User: The target is an acyl carrier protein from Streptomycetaceae.

Target sequence: MQPEFDEVEIRRLVTKQVESLTGTSAGEDDDLFDLGLTSANAALLSTWIEATFGVPVTMRTVFERPEIGLLVAAIAQPPGGGDRT

Starting antibody Fv, numbered sequentially along each chain: VH: DVQLQESGPSLVKPSQTLSLTCSVTGDSITSGVWSWIRKFPGNRLEYMGFVNGRGGTFYNPSLKSRISITRDTSKNQYYLDLNSVTTEDTATYYCANRGGKYWGQGTLVTVSA VL: DIVLTQSPATLSVTPGNSVSLSCRASQSIFNVLHWYQQKSHESPRLLIKYASTLLSGIPSRFSGSGSGTDFTLSINSVETEDFGMYFCQQNIDNPITFGGGTKLEIK

Computed backbone of the complex, before any changes:
């Protein structure tokens, strides 16, 4: 898949959305659940990611990549290479 | 390095308000999630609640609106107020970040006449 | 609330032997389970995040495994500084909850 967004733009948008969902400042190395994300917010985040970037990120992906930089990398390099289960 | 330190009284009388301060250094409380946790005699841990970087709060329903967590960003401090205490509120009180990497030293608060 | 049940309540071990501590959740918490050590007169110390990820500075004799509802903390070749309380904790949902703890003591 060829995303409309490069990784820099993906990082910017995801960080802003995480800040909106958690109510706190966020950076690349921050852990989503340490910032206060809950299972309900994780569902909202995964839905927003799919709507915004066209990438089907599941709640499992969010749980497995809880650092913002890792989540951004997963969005930028969506699963054509076999990270799915 | 991030450090947290609790301060406040070690003895509170029943029916009074327990008030504690957490002083945070090495990071701003305007980012992250800042918690109060207590350990009862017998080693039971209870998560009391948090305040986040934008001032949003969560309180454990077990405390039934007796709890208030507030902050002063100019002092980089956040506070616990627990109203109408009883002897069952005797515990060691900790401040900590939500992620659990940083904890204060803990302060024993005894509720006794 | 998500209940975390730890067993055994007390575990006696001779230094040099290996042990496993159990934590069971009342519902699936995926891998969002964390392990703490607390020695007498100290604050809790985070050992492991997300069931199996060792924090920096934690000795490699500590390891964690499990997902869903069943989790294990393992200590290979227990050392004298390892005695104390061990707690599991979830933060996938509010309120954060802790297990009742396992006391690791010298046999």
């Amino acid at each position: 898949m060829q995303p409309e967004f490069d990784e820099v733009e993906i990082r910017r948008l995801v960080t802003k959305q995480v800040e909106s969902l958690t109510g706190t400042s966020a950076g690349e190395d921050d852990d989503l659940f340490d910032l206060g994300l809950t299972s309900a917010n994780a569902a909202l985040l995964s839905t927003w990611i799919e709507a915004t970037f066209g990438v089907p990120v599941t709640m499992r992906t969010v749980f497995e990549r809880p650092e913002i930089g890792l989540l951004v990398a997963a969005i930028a390099q969506p699963p054509g290479g076999g990270d799915r289960t | 390095d991030v450090q947290l330190q609790e301060s406040g009284p070690s003895l509170v009388k029943p029916s009074q308000t327990l008030s504690l301060t957490c002083s945070v250094t090495g990071d701003s409380i305007t980012s992250g999630v800042w918690s109060w946790i207590r350990k009862f005699p017998g080693n039971r841990l209870e998560y009391m609640g948090f305040v986040n970087g934008r001032g949003g709060t969560f309180y454990n329903p077990s405390l039934k609106s007796r709890i208030s967590i507030t902050r002063d960003t100019s002092k980089n401090q956040y506070y616990l107020d627990l109203n109408s205490v009883t002897t069952e509120d005797t515990a060691t009180y900790y401040c900590a970040n939500r992620g659990g990497k940083y904890w204060g030293q803990g302060t024993l608060v005894t509720v006794s006449a | 609330d998500i209940v975390l049940t730890q067993s055994p309540a007390t575990l006696s071990v001779t230094p040099g032997n290996s042990v496993s501590l159990s934590c069971r959740a009342s519902q699936s918490i995926f891998n969002v389970l964390h392990w703490y050590q607390q020695k007498s007169h100290e604050s809790p110390r985070l050992l492991i995040k997300y069931a199996s990820t060792l924090l920096s500075g934690i000795p490699s004799r500590f390891s964690g495994s499990g997902s869903g509802t069943d989790f294990t903390l393992s200590i290979n070749s227990v050392e004298t500084e390892d005695f104390g309380m061990y707690f599991c904790q979830q933060n996938i949902d509010n309120p954060i909850t802790f297990g009742g703890g396992t006391k690791l003591e010298i046999k």

The structures here are computed rather than measured, so every effect on binding is a prediction.

The first step swaps G to L at position 99 of VH and D to R at position 93 of VL. What happens?

Model: VH G99, in CDR-H3, only grazes target D34, and VL D93, in CDR-L3, only grazes target S39. The variant ranks far lower than the start, which stays the current lead. No reliable binding arrangement emerges. The larger side chains may crowd the interface, but neither swap can be singled out.

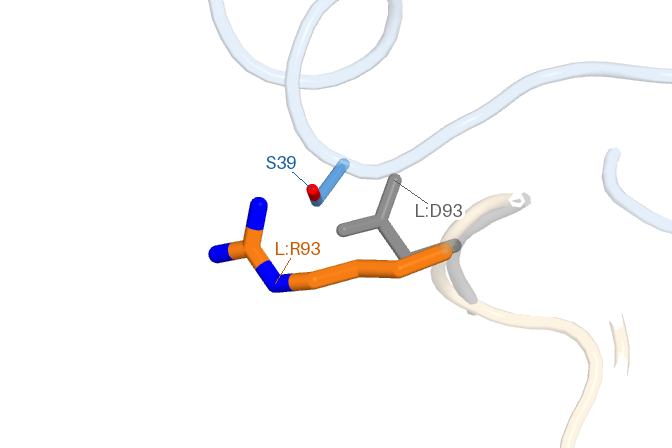
VL D to R at position 93, overlaid on the earlier pose, with the old side chain gray, the new one orange and target S39 blue. Only one of the repeated predictions is pictured each time, with dashes for its possible hydrogen bonds; the description keeps to bonds found in a majority of the models.

User: What about N to S at VH position 52, together with N to F at VL position 31?

Model: VH N52, in CDR-H2, hydrogen bonds to the backbone of target T22, while VL N31, in CDR-L1, brushes target F63. This pair is predicted to be very harmful. The antibody cannot be placed with confidence. Serine may be too short for the backbone bond, or phenylalanine too bulky for its spot.

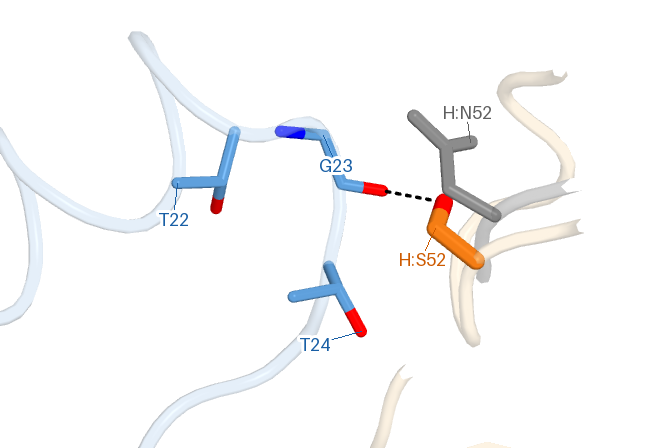
VH N to S at position 52, with target T22, G23 and T24.

User: And I to S at VL position 92?

Model: VL I92, in CDR-L3, rests against target S39, and their backbones share a hydrogen bond. The variant ranks higher and becomes the current lead. Serine keeps the backbone bond and adds its own hydrogen bond to S39, while VL F30 gains contact with target M59. A small hydroxyl side chain probably suits this polar neighbor better than a branched hydrocarbon does.

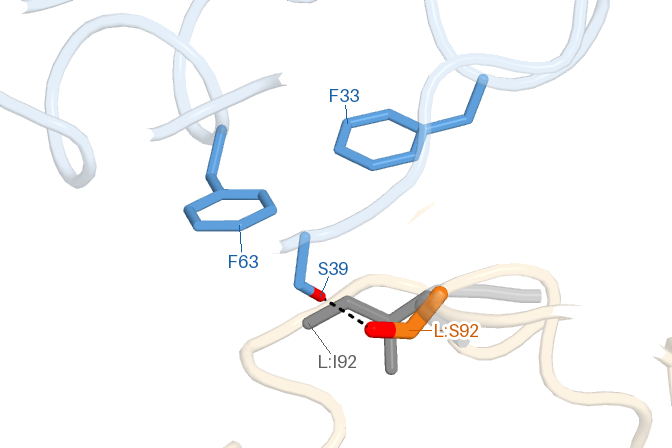
VL I to S at position 92, with target F33, S39 and F63.

User: How does V to Y at VL position 32 fare?

Model: VL V32, in CDR-L1, nestles against target F33 and F63. The tyrosine version is a far poorer predicted binder than the current lead, with no dependable pose. Valine likely fills a tight space beside those rings that cannot take a much larger side chain.

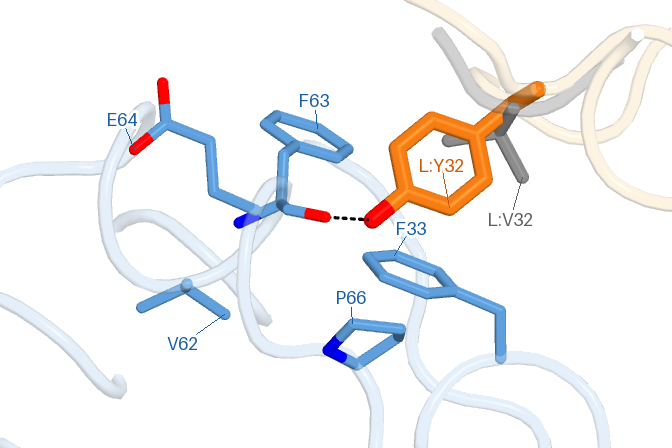
VL V to Y at position 32, with target F33, V62, F63, E64 and P66.

User: What does G to N at VH position 99 do?

Model: This CDR-H3 glycine has only a faint contact with target D34. The swap is predicted to be harmless, ranking about level, and the current lead stays. Asparagine packs against D34, but VL K49 loses its salt bridge to target D31, so gain and loss may cancel. The position evidently can hold more than a glycine.

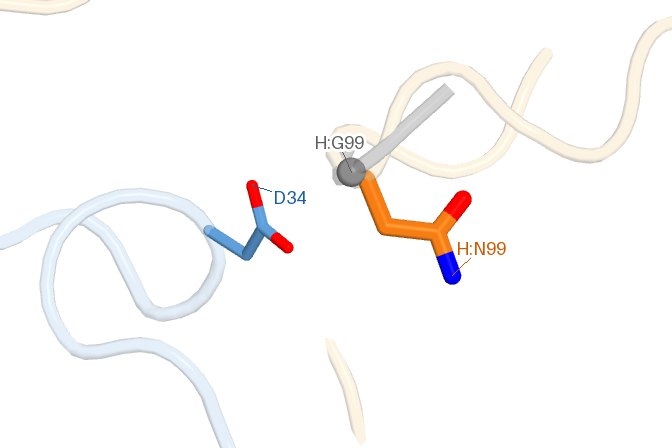
VH G to N at position 99, with target D34.

User: Suppose R to L at VH position 54 comes with K to H at VL position 49.

Model: VH R54, in CDR-H2, forms a salt bridge with target E19, hydrogen bonds to its backbone and lies along E19, G23 and T24. VL K49, a framework residue, makes salt bridges with target D31 and D34. Together the swaps rank far lower. No trustworthy pose remains to inspect. Both remove positive charge facing acidic residues, a plausible cause, though their separate effects are unknown.

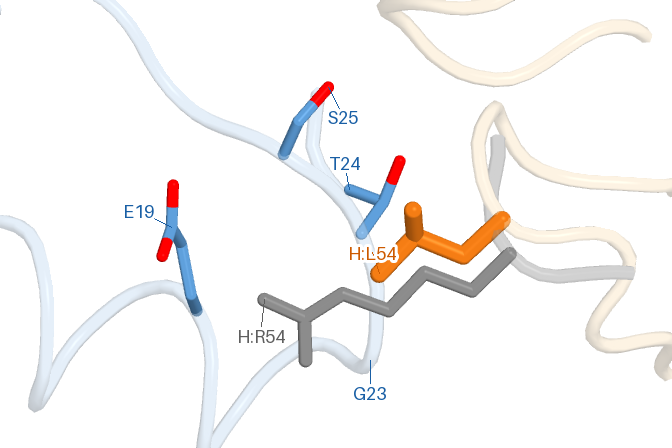
VH R to L at position 54, with target E19, G23, T24 and S25.

User: What about Y to Q at VL position 50?

Model: VL Y50, in CDR-L2, hydrogen bonds to target D31 and presses against D31, F33 and P66. Glutamine makes a poorer predicted binder. It merely skims those residues and target F63. Elsewhere, VH R54 loses contact with target T24, and VL S92 loses its side-chain bond to target S39. A slimmer, neutral side chain seems to give up the ring's packing with nothing in return.

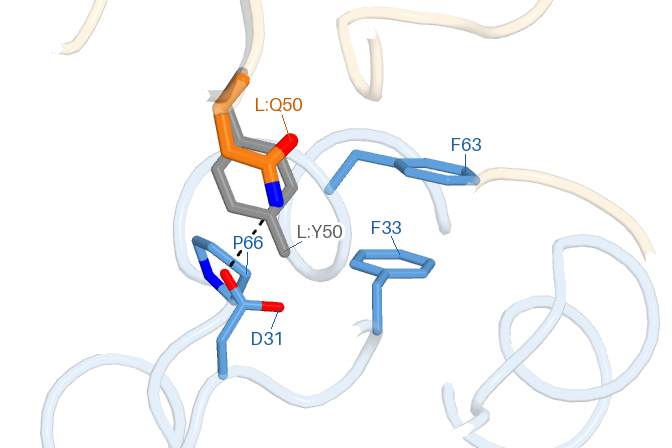
VL Y to Q at position 50, with target D31, F33, F63 and P66.

User: The next step pairs N to W at position 91 with S to Q at position 92, both in VL. How does it do?

Model: In CDR-L3, VL N91 hydrogen bonds to the backbone of target F33, and VL S92 bonds to target S39 through backbone and side chain. The combination is predicted to be very harmful, and it yields no convincing complex. Added bulk may disrupt this close polar fit, but either swap could be responsible.

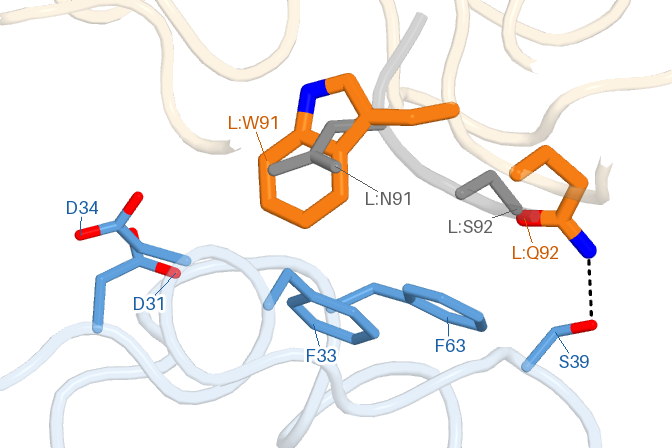
VL N to W at position 91 and S to Q at position 92, with target D31, F33, D34, S39 and F63.

User: And G to H at VH position 32?

Model: VH G32, in CDR-H1, hydrogen bonds through its backbone to target T24. The variant ranks about the same, so the current lead is unchanged. Histidine makes only glancing contact with T24. VH V33 picks up packing on that threonine as VH R54 loses it, and VH N52 loses a bond to the backbone of target G23. The contacts appear to shuffle without net benefit.

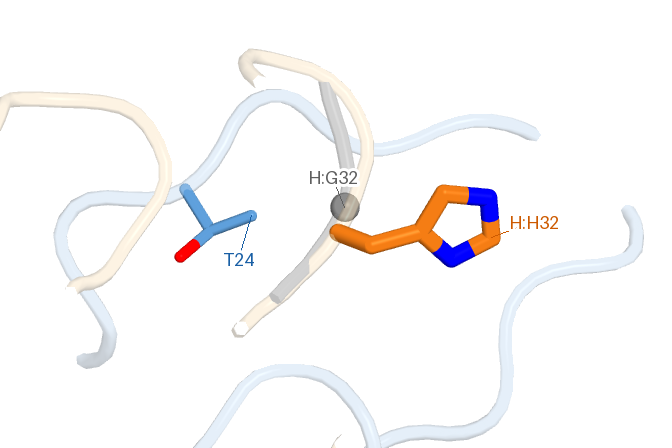
VH G to H at position 32, with target T24.

User: What happens with R to Y at VH position 54 plus Y to R at VL position 50?

Model: VH R54 pairs with target E19 and lies over G23 and T24, while VL Y50 bonds to target D31 and packs against it, F33 and P66. The result is a better predicted binder, and both swaps enter the current lead. VH Y54 hydrogen bonds to target E19, spreads over E19, G23, T24 and S25, and bonds backbone to backbone with G23. VL R50 forms a salt bridge with target D31 and still meets P66, although VL S92 loses its side-chain bond to target S39. Broader packing and the new charge pair may both contribute, but this step cannot divide the credit.

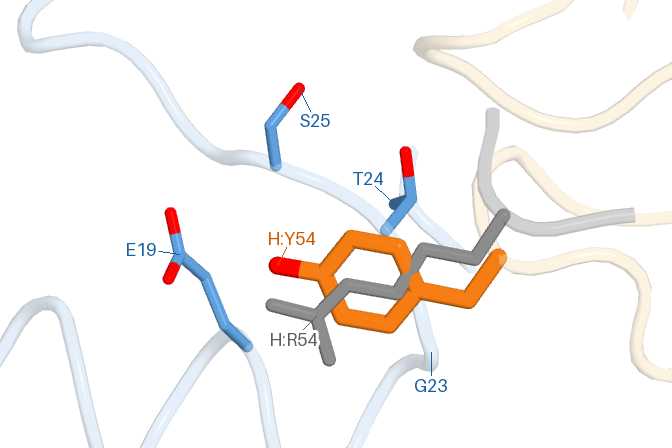
VH R to Y at position 54, with target E19, G23, T24 and S25.

User: How about P to L at VL position 95?

Model: VL P95, in CDR-L3, has no consistent contact with the target. The swap is predicted to be helpful and is carried forward. Leucine has no lasting contact either, and VL D93 loses a hydrogen bond to target S39, so the contacts do not explain the gain. A change in loop shape or flexibility is one possibility.

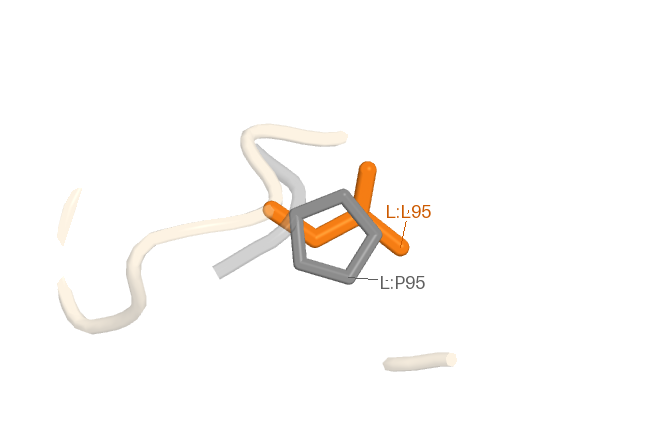
VL P to L at position 95, with no target residue near enough to draw.

User: What does G to N at VH position 53 do?

Model: VH G53, in CDR-H2, lightly touches target G23 and T24. With asparagine, the design ranks far lower than the current lead. The new side chain packs against target T24 and bonds to the backbone of S25, and VL N31 gains packing on target F63, while VH N52 loses its contact with target G23. The added contacts do not account for the drop. Glycine may allow a turn that asparagine strains.

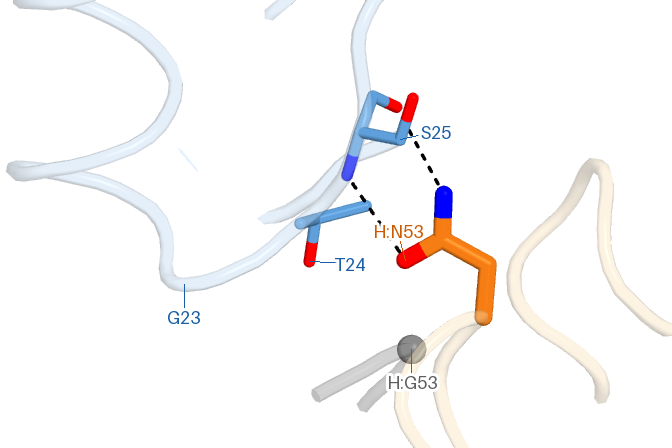
VH G to N at position 53, with target G23, T24 and S25.

User: And F to L at VL position 30?

Model: VL F30, in CDR-L1, lies against target S39, M59 and F63. This swap is predicted to be harmful. Leucine reaches only F63, and VL N31 loses its hydrogen bond to that residue's backbone. Being hydrophobic is apparently not enough, and the ring's breadth probably matters for spanning this patch.

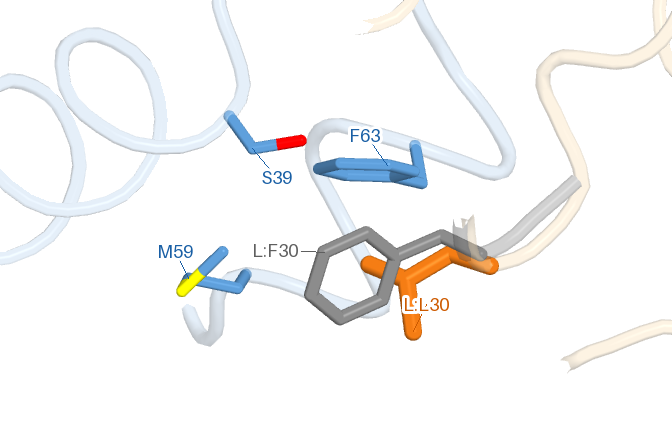
VL F to L at position 30, with target S39, M59 and F63.

User: How does Y to Q at VH position 54 compare?

Model: VH Y54 covers target E19, G23, T24 and S25 and shares a backbone hydrogen bond with G23. The glutamine variant is a poorer predicted binder. It keeps only the packing on G23 and T24, although VH N52 regains its bond to the backbone of target T22. A flat ring likely covers this stretch better than a flexible amide side chain.

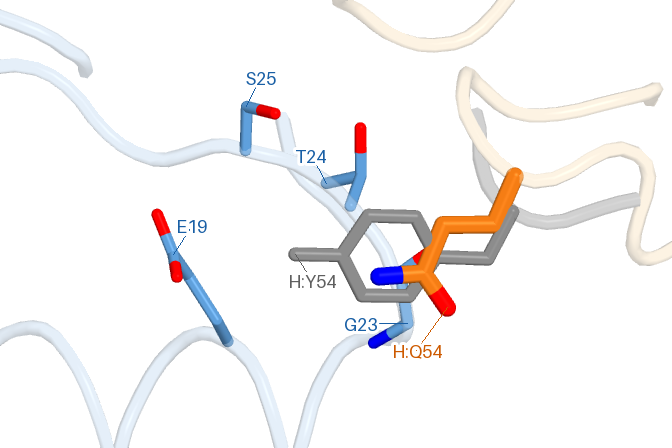
VH Y to Q at position 54, with target E19, G23, T24 and S25.

User: What if VH takes both G to N at position 53 and Y to N at position 54?

Model: VH G53 sits at the edge of target G23 and T24, and VH Y54 covers those along with E19 and S25. The pair ranks lower than the current lead. VH N53 packs against target S25 and bonds to its backbone, while VH N54 bonds to S25 and the G23 backbone. VH N52 trades packing on target G23 for a bond to T24, and VH G32 loses its own bond to T24. The new hydrogen bonds seem not to replace the ring. The drop is smaller than with the position 53 swap alone, perhaps because a smaller neighbor leaves more room.

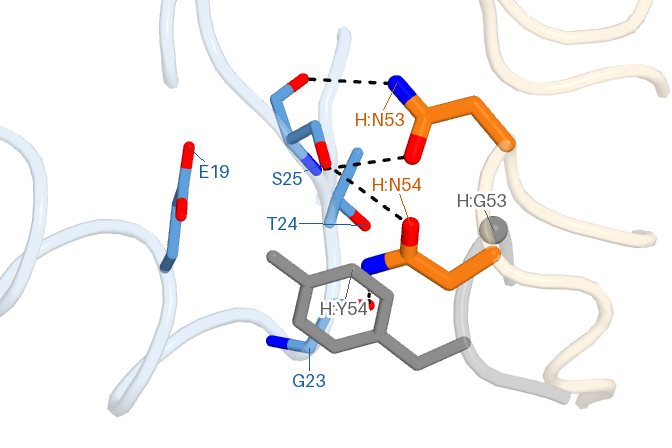
VH G to N at position 53 and Y to N at position 54, with target E19, G23, T24 and S25.

User: What about T to D at VH position 30?

Model: VH T30, in CDR-H1, just reaches target T24 and S25. The swap is predicted to be harmless but brings no clear gain, so it is not kept. Aspartate makes no regular contact with the target, which suggests that this position contributes little.

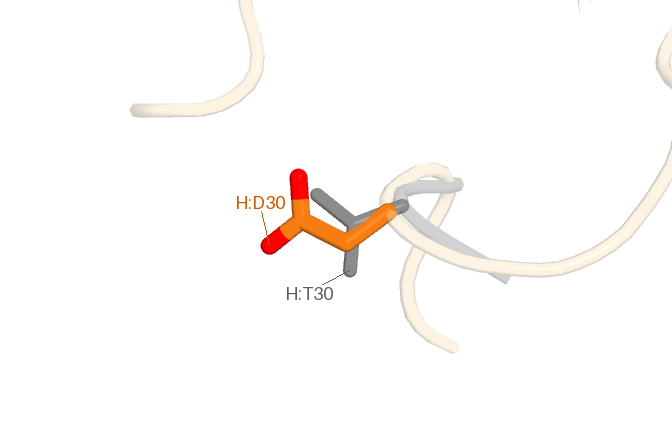
VH T to D at position 30, with no target residue near enough to draw.

User: Which design comes out best overall?

Model: It carries R to Y at position 54 in VH and, in VL, Y to R at position 50, I to S at position 92 and P to L at position 95. It is a far better predicted binder than the start, with moderate confidence in its modeled interface.

Final sequence: VH: DVQLQESGPSLVKPSQTLSLTCSVTGDSITSGVWSWIRKFPGNRLEYMGFVNGYGGTFYNPSLKSRISITRDTSKNQYYLDLNSVTTEDTATYYCANRGGKYWGQGTLVTVSA VL: DIVLTQSPATLSVTPGNSVSLSCRASQSIFNVLHWYQQKSHESPRLLIKRASTLLSGIPSRFSGSGSGTDFTLSINSVETEDFGMYFCQQNSDNLITFGGGTKLEIK

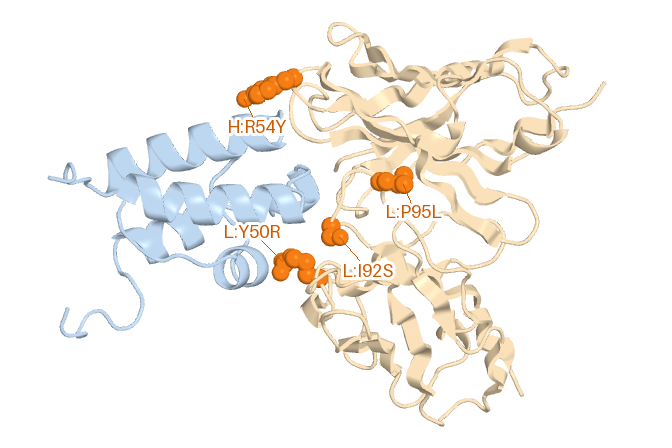
The whole final complex, with the target pale blue, the binder pale orange and the side chains that differ from the start as orange spheres.

User: So what does this target want from a binder?

Model: The predictions favor aromatic rings at VH 54, over target E19 and the G23 to S25 loop, and at VL 30, over target S39, M59 and F63. They favor positive charge facing target D31 and D34, supplied by VL K49 and R50, though the evidence there comes from paired swaps. Compact side chains suit the close contacts: valine at VL 32 against target F33 and F63, serine at VL 92 beside target S39, and probably asparagine at VL 91 on the target F33 backbone. Leucine at VL 95 is favored for reasons the contacts leave open.

The predictions argue against tyrosine's bulk at VL 32, asparagine in place of VH G53, glutamine at VL 50, and trading either favored ring for a smaller side chain, even where new hydrogen bonds appear.